# Side-chain replacements in a nanobody against a gammaproteobacterial ATPase

The target was an ATPase from Gammaproteobacteria.

Target sequence: MIRAWMTTLAIAAAAPTVSAEVVQSSPAGVTLQHRYDIDAAPAEAWQVLIHPESWWPQDHNWSGDSSNMSLAPEAGGCFCEQWDGGSVEHGRVVFAIAPRLLRFEGALGPLQEMAVSAVLTVSLEPTESGTKAVVTYRISGDASHAVDQLAPVVDQVVGQQYGAFAAHASRDRK

Starting nanobody sequence: DVQLVESGGGLVQPGGSLRLSCAASESINDFDAMAWYRQGPGEQRELVAVIMYRDFKVYADSVKGRFTISRDNAKNMVYLLMSNLRPEDTAVYYCNRLSGEPWGQGTQVTVSS

The predicted pose of the binder on its target:
């Protein structure tokens, strides 16, 4: 039996079928995971994934226009937004193996100012009907940030972002 | 340190409405992410609503459709309009920056049925 503060068994036991969930939560760290079924092969889903300017929600950016976003799918590549008057690094790609895995380091949105470390991983696995995408977002920092208090809202926002990816990837197939 | 003072709480019947206010001691600008949190009896504090750059707003599922966060930067104010209140909304409500500042005293909301 794992100790109570290793609450993964308590949280995980409630909802193995939930497409979005907080997997681990403490004041110093949170892990979120979202699962999507995409009606497209991994290579097609990959091409959508690496073009966030096409699917990222228009109100989830700093410039007001998601067409200003870009992602270079190689180690050291920028997940960036640039416009006349500003720029933002949403993340830096640390691992890319097309069409199976993209990982970037980046504290998204208002997390950026909190001096936390954050790593987002998207894995794309082939299935009979297309692709199973798993998005994992890990946030860690000093316990004083109390990131566990933010976790449900961060989970919702990440779900809106990568839900849009999954929906767009299926639409592009069709 | 920014000082944040919450007000506007009170006793209300189920289905009622309240408007909470948060006065900031320093200027609030468009780039600040401001939030309302709440802590019910015996519960951990939880994020309820955030207002971010370009007035992007995010709500906890438990309050979506019933609560509205807003701000008036000219007055250094953040607001939470709560409607269709339920007994489970009973809590002390706190305002803070998402980046974290010292917590204020909060304002008590009690929904009695």
């Amino acid at each position: 039996m794992i100790r109570a503060w290793m609450t993964t068994l308590a949280i995980a036991a409630a909802a193995p079928t939930v497409s979005a969930e907080v997997v681990q939560s403490s004041p110093a760290g949170v892990t979120l995971q979202h699962r999507y079924d995409i009606d497209a092969a991994p290579a097609e889903a990959w091409q959508v994934l690496i073009h966030p300017e096409s699917w990222w929600p228009q109100d989830h950016n700093w410039s007001g226009d998601s067409s200003n976003m870009s992602l270079a799918p190689e180690a050291g590549g920028c997940f960036c937004e640039q416009w006349d008057g500003g720029s933002v690094e949403h993340g830096r790609v640390v691992f890319a193996i097309a069409p199976r895995l993209l990982r970037f380091e980046g504290a998204l949105g208002p997390l950026q100012e909190m001096a936390v470390s954050a790593v987002l991983t998207v894995s794309l696995e082939p299935t009979e009907s297309g692709t199973k995408a798993v998005v994992t977002y890990r946030i860690s920092g000093d316990a004083s940030h109390a990131v566990d208090q933010l976790a449900p809202v961060v989970d919702q926002v990440v779900g809106q972002q990568y839900g849009a990816f999954a929906a767009h990837a299926s639409r592009d197939r069709k | 340190d920014v000082q944040l003072v919450e007000s506007g709480g009170g006793l209300v019947q189920p289905g009622g409405s309240l408007r909470l206010s948060c006065a900031a001691s320093e200027s609030i600008n468009d780039f600040d992410a401001m939030a309302w949190y709440r802590q019910g009896p015996g519960e951990q504090r939880e994020l309820v609503a955030v207002i971010m750059y370009r007035d992007f707003k995010v709500y906890a599922d438990s309050v979506k459709g019933r609560f509205t966060i807003s701000r008036d930067n000219a007055k250094n104010m953040v607001y939470l309009l709560m409607s269709n209140l339920r007994p489970e909304d009973t809590a002390v409500y706190y305002c803070n920056r998402l980046s974290g500042e010292p917590w204020g005293q909060g304002t008590q909301v009690t929904v009695s049925s």

All structures and binding outcomes were computed predictions, not measurements.

## Y59F

Grafting Y59F onto the starting design left its predicted grip on the target about the same. This CDR2 residue hydrogen-bonded to target Q156 through its backbone both before and after, which probably explains why the hydroxyl was dispensable. The replacement was not kept.

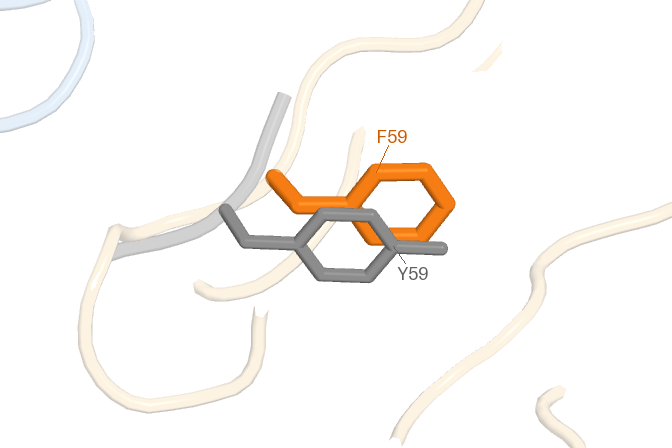
Y59F, with the old side chain gray and the new one orange; target residues, blue in close-ups, are too distant to appear here. Each close-up shows one of several predicted models, with close polar atoms joined by dashes; the text follows the consensus of the predictions, so the two can differ.

## Y53E

When Y53E was tried in CDR2, modelled binding held roughly steady. Glutamate lay against target W62, as tyrosine had. Binder F31, V50 and S99 gained contacts, while the framework lost some with target Q149 and L150, and these changes may have offset each other. The starting design remained the current lead.

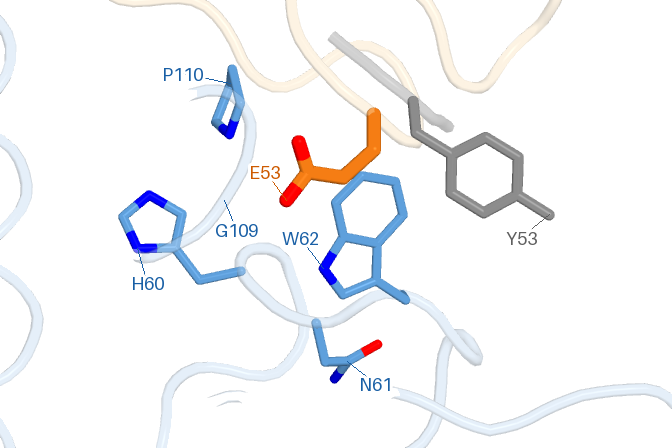
Y53E beside target H60, N61, W62, G109 and P110.

## V58W

In this model, V58W appeared to make the nanobody far better at binding. The CDR2 valine had touched target V153 and V157. Tryptophan covered P152, V153 and Q156 and hydrogen-bonded to Q156, suggesting that a broad ring with a hydrogen-bond donor suited this helical surface. Binder F31 and Y53 also gained contacts along target loop H60–W62, although some framework contacts with target Q149 and L150 disappeared. This candidate became the current lead.

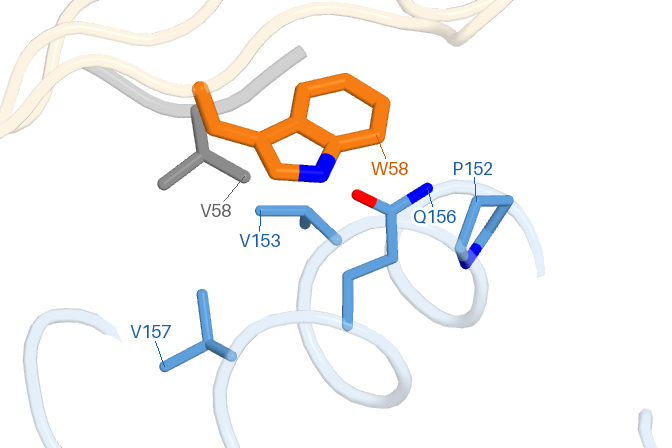
V58W beside target P152, V153, Q156 and V157.

## D55N

Adding D55N to the current lead made little difference to its predicted grip. Neither residue at this CDR2 position had a lasting contact with the target, consistent with the charge mattering little. The replacement was not kept.

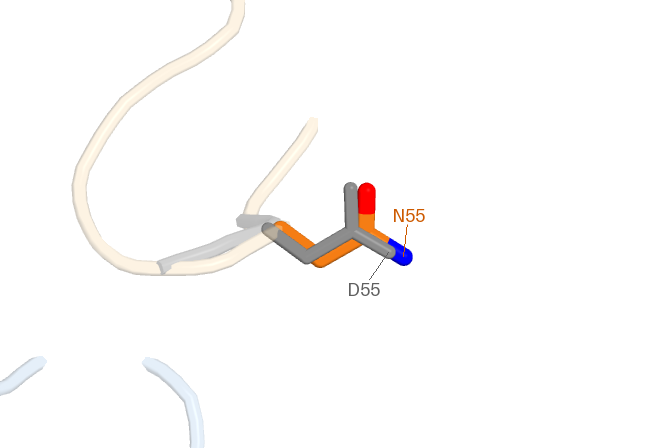
D55N, with no target residue near enough to be drawn.

## F56H

With F56H in CDR2, computed binding dropped sharply. Phenylalanine had spanned target loop residues D59 and H60 and helix residue V157. Histidine touched and hydrogen-bonded to H60 alone, and binder Y53 lost target H60 and G109. The new polar bond was apparently a poor substitute for nonpolar packing between loop and helix. The current lead was retained.

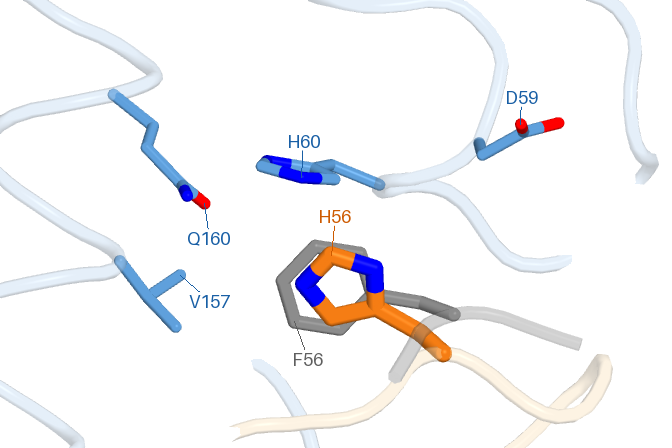
F56H beside target D59, H60, V157 and Q160.

## L98H

In the model, L98H left the nanobody about as good at binding as before. The CDR3 leucine had rested on target P110 and L150, whereas histidine met E113 and M114 and hydrogen-bonded to E113. Binder L47 picked up target L150, so the new contacts plausibly compensated for the old. The replacement was not carried forward.

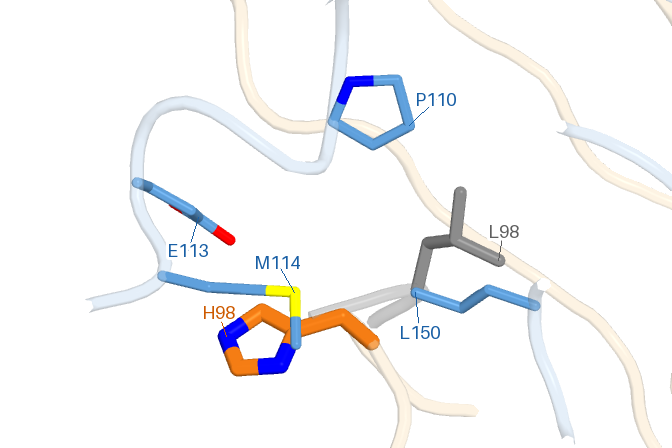
L98H beside target P110, E113, M114 and L150.

## R54Y

Grafting R54Y onto the current lead greatly loosened its predicted grip. The CDR2 arginine had hydrogen-bonded to the backbone of target W62 and S63. Tyrosine lay against D59, H60 and W62 without those bonds, and binder F31 and Y53 lost contacts with the same loop. Arginine's flexible reach and hydrogen-bond donors probably suited this backbone better, and it was retained.

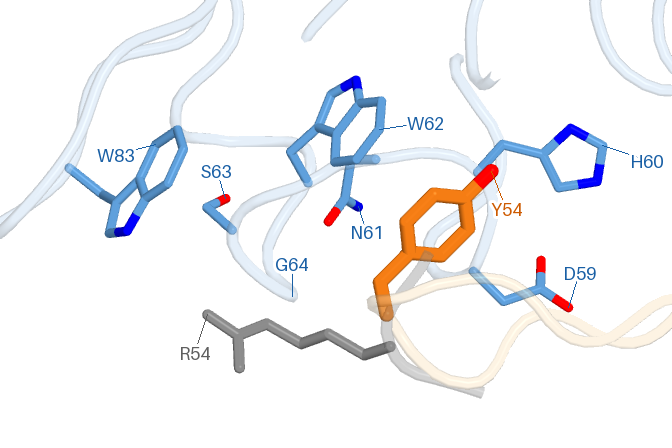
R54Y beside target D59 through G64 and W83.

## Y53W

When Y53W was tried, binding held about steady in the model. Tryptophan preserved tyrosine's contacts with target H60, N61, W62 and G109 and also reached V157, while binder F56 lost target D59. The larger ring seemed to fit without a net benefit and was not kept.

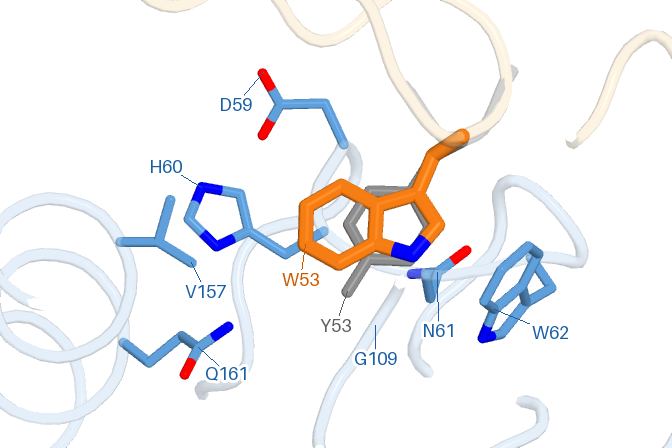
Y53W beside target D59 through W62, G109, V157 and Q161.

## L98N

In this model, L98N appeared to leave the nanobody worse at binding. Asparagine exchanged leucine's packing against target P110 and L150 for a hydrogen bond to E113, while binder S99 lost its own hold on that glutamate. Unlike histidine, asparagine supplied no new packing, which may explain the difference. Leucine stayed.

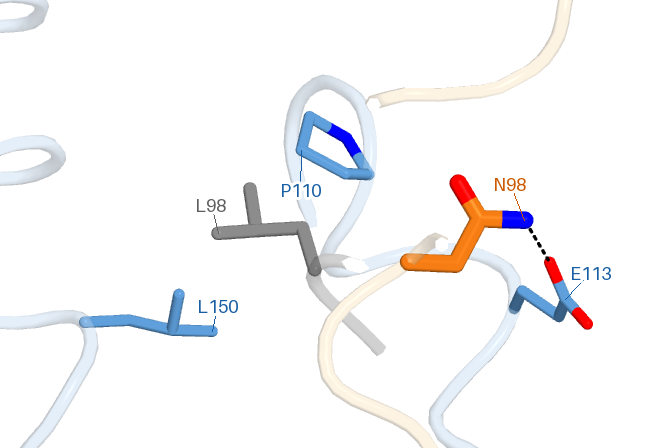
L98N beside target P110, E113 and L150.

## F56N

Introducing F56N weakened the current lead's predicted grip considerably. Asparagine touched target D59 and hydrogen-bonded to its backbone but gave up H60 and V157. Binder R54 also lost its bonds to the backbone of target W62 and S63. As with histidine, a polar side chain seemed unable to bridge loop and helix, and the candidate was set aside.

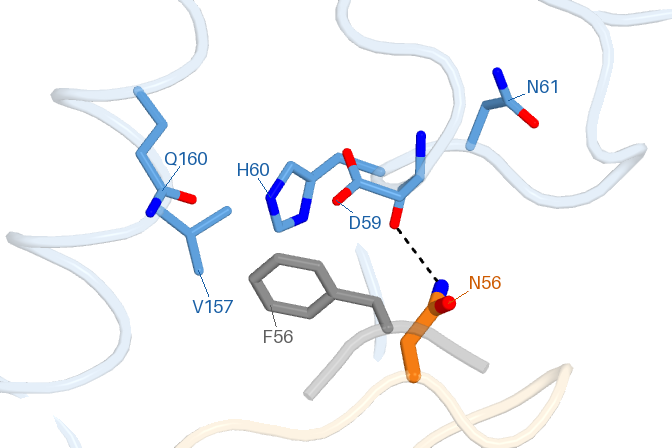
F56N beside target D59, H60, N61, V157 and Q160.

## Y59K

With Y59K, modelled binding was essentially unchanged. Tyrosine only grazed target Q156 in the current lead, and lysine did the same, suggesting that this side chain contributed little whether aromatic or charged. The replacement was not kept.

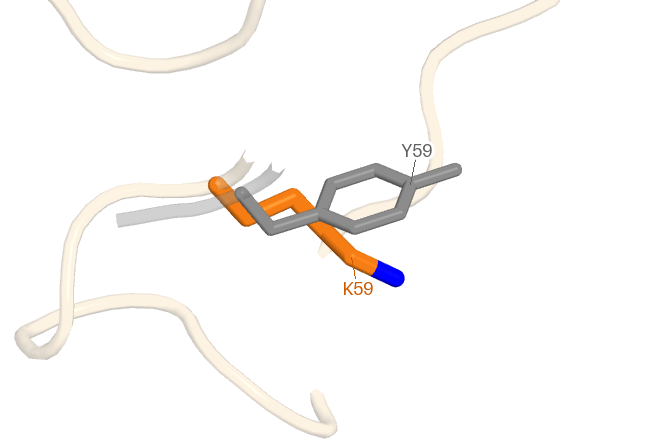
Y59K, with no target residue near enough to be drawn.

## Y53P

In the model, Y53P made the nanobody a poorer binder. Proline kept target W62 but lost H60, N61 and G109. Neighbouring binder R54 traded its bonds to the backbone of target W62 and S63 for bonding to that of Q58. Since glutamate had been tolerated, albeit in the starting design, proline's backbone constraint may have mattered beyond the loss of the aromatic ring. Tyrosine stayed.

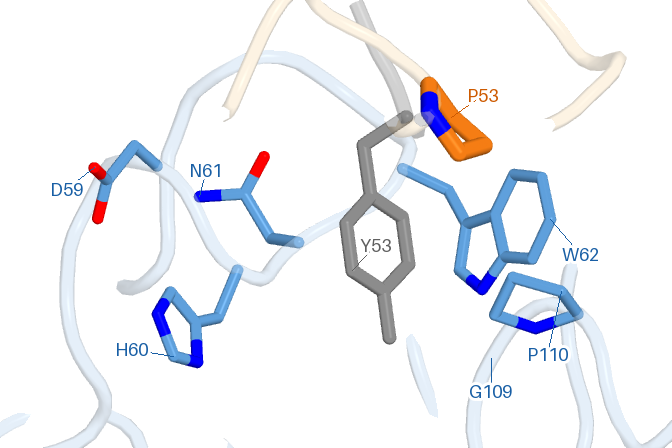
Y53P beside target D59 through W62, G109 and P110.

## M52L

Grafting M52L onto the current lead loosened its predicted grip severely. Both residues at this CDR2 position touched target P110, although binder L47 lost target V153 and binder R54 lost its bond to target S63. Branched leucine may have fitted less well than flexible methionine, but the contacts did not explain so large a drop. Methionine was retained.

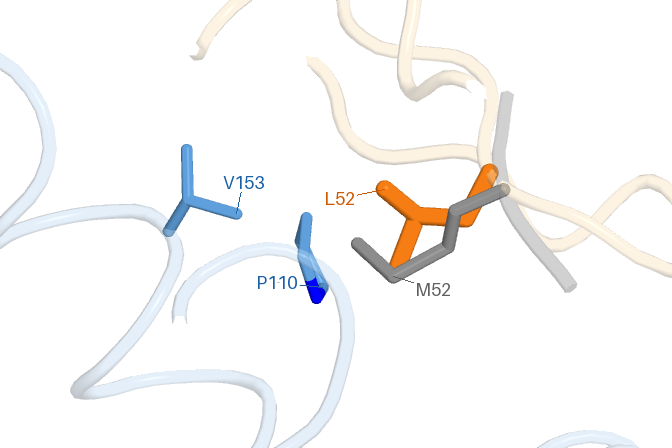
M52L beside target P110 and V153.

## F56L

When F56L was tried, computed binding rose. Leucine gave up target D59 but still bridged H60 and V157. Binder M52 now reached target V157, and binder Y53 hydrogen-bonded to the backbone of target G109. A smaller nonpolar side chain may have let CDR2 settle more closely, outweighing the contacts that binder L47 and S99 lost with target V153 and E113, respectively. This candidate, carrying F56L/V58W, became the current lead.

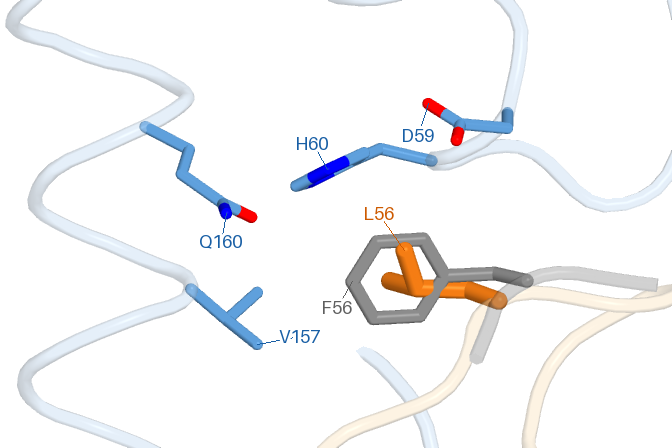
F56L beside target D59, H60, V157 and Q160.

## W58T

In this model, W58T appeared to leave the nanobody far worse at binding. Tryptophan's packing on target P152, V153 and Q156 and its hydrogen bond gave way to glancing contact with V153 and V157. The nanobody shifted, regaining framework contacts with target Q149 and L150 while binder F31, A33 and M52 lost packing. Threonine, like the original valine, was probably too small to cover the helix. Tryptophan stayed.

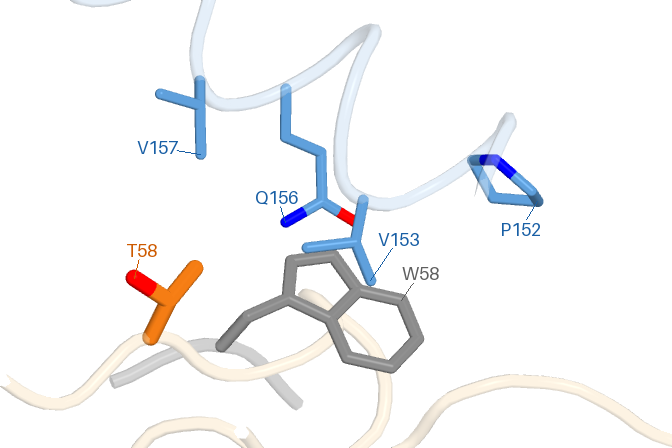
W58T beside target P152, V153, Q156 and V157.

## F31Y

Adding F31Y to the current lead weakened its predicted grip. Either ring at this CDR1 position lay against target W62, but binder R54 lost its bond to that residue's backbone and its packing on target S63. The added hydroxyl may have disturbed the fit around this loop. The replacement was not kept.

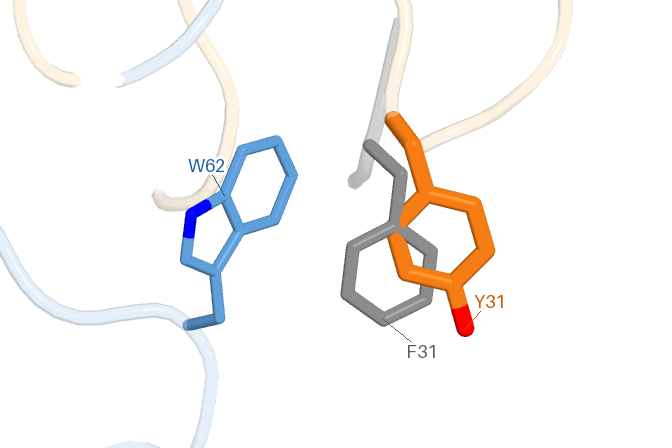
F31Y beside target W62.

## L56M

With L56M, modelled binding fell. Methionine touched target H60 and V157 just as leucine had, while binder M52 lost target V157 and binder L47 regained target V153. The longer side chain may have crowded M52, though the contacts offered only a partial explanation. Leucine was retained.

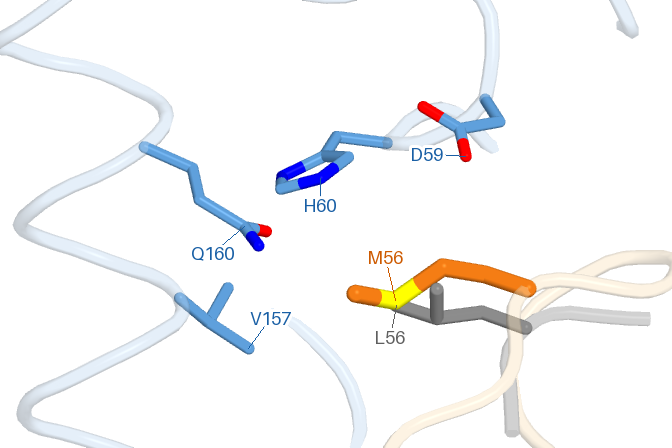
L56M beside target D59, H60, V157 and Q160.

## R54Y on the F56L/V58W background

In the model, R54Y left this lead far worse at binding as well. Arginine's bond to the backbone of target W62 was lost, and tyrosine instead bonded to that of S63 and touched S63 and G64. Binder Y53 gained a bond to the backbone of target W62 but lost H60 and its bond to G109, while binder M52 lost target P110. On both backgrounds, tyrosine seemed to unsettle its CDR2 neighbours. Arginine stayed.

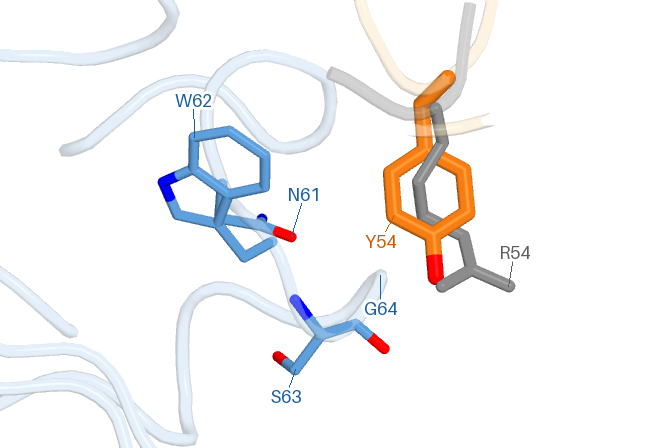
R54Y beside target N61, W62, S63 and G64.

## F56L/V58W and what the predictions favored

The best design carried F56L/V58W. It was predicted to bind far better than the starting nanobody, and its interface was modelled with confidence.

Final sequence: DVQLVESGGGLVQPGGSLRLSCAASESINDFDAMAWYRQGPGEQRELVAVIMYRDLKWYADSVKGRFTISRDNAKNMVYLLMSNLRPEDTAVYYCNRLSGEPWGQGTQVTVSS

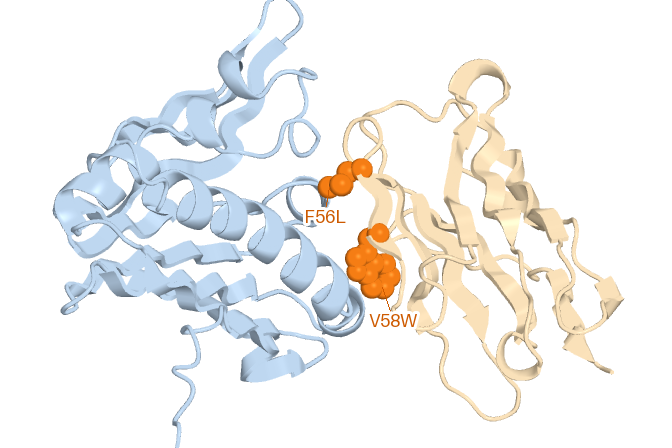
The final complex, with the target pale blue, the binder pale orange and the F56L/V58W side chains as orange spheres.

The predictions favored an interface carried by CDR2, spanning the target's H60–S63 loop, G109–P110 and the P152–V157 helix. Binder position 58 did best with tryptophan, which offered the helix a broad ring and a hydrogen bond. Position 56 called for a nonpolar bridge between target H60 and V157, with leucine ahead of phenylalanine and methionine. Methionine was preferred at binder position 52 against target P110, arginine at 54 against the loop backbone, and phenylalanine at 31 against target W62.

Other binder positions were more permissive. Position 53 accepted tyrosine or tryptophan, and glutamate in the starting design. Position 98 accepted leucine or histidine, both of which packed against the target, while neighbouring R97 formed a salt bridge with target E113 in the final model. The replacements tried at 55 and 59 made little difference.

The predictions disfavored a small residue at 58, polar residues at 56, leucine at 52, proline at 53, asparagine at 98, and tyrosine at 31 or 54. Trading nonpolar packing for a new hydrogen bond did not by itself improve predicted binding, and even conservative replacements could be costly, apparently by disturbing their neighbours' contacts.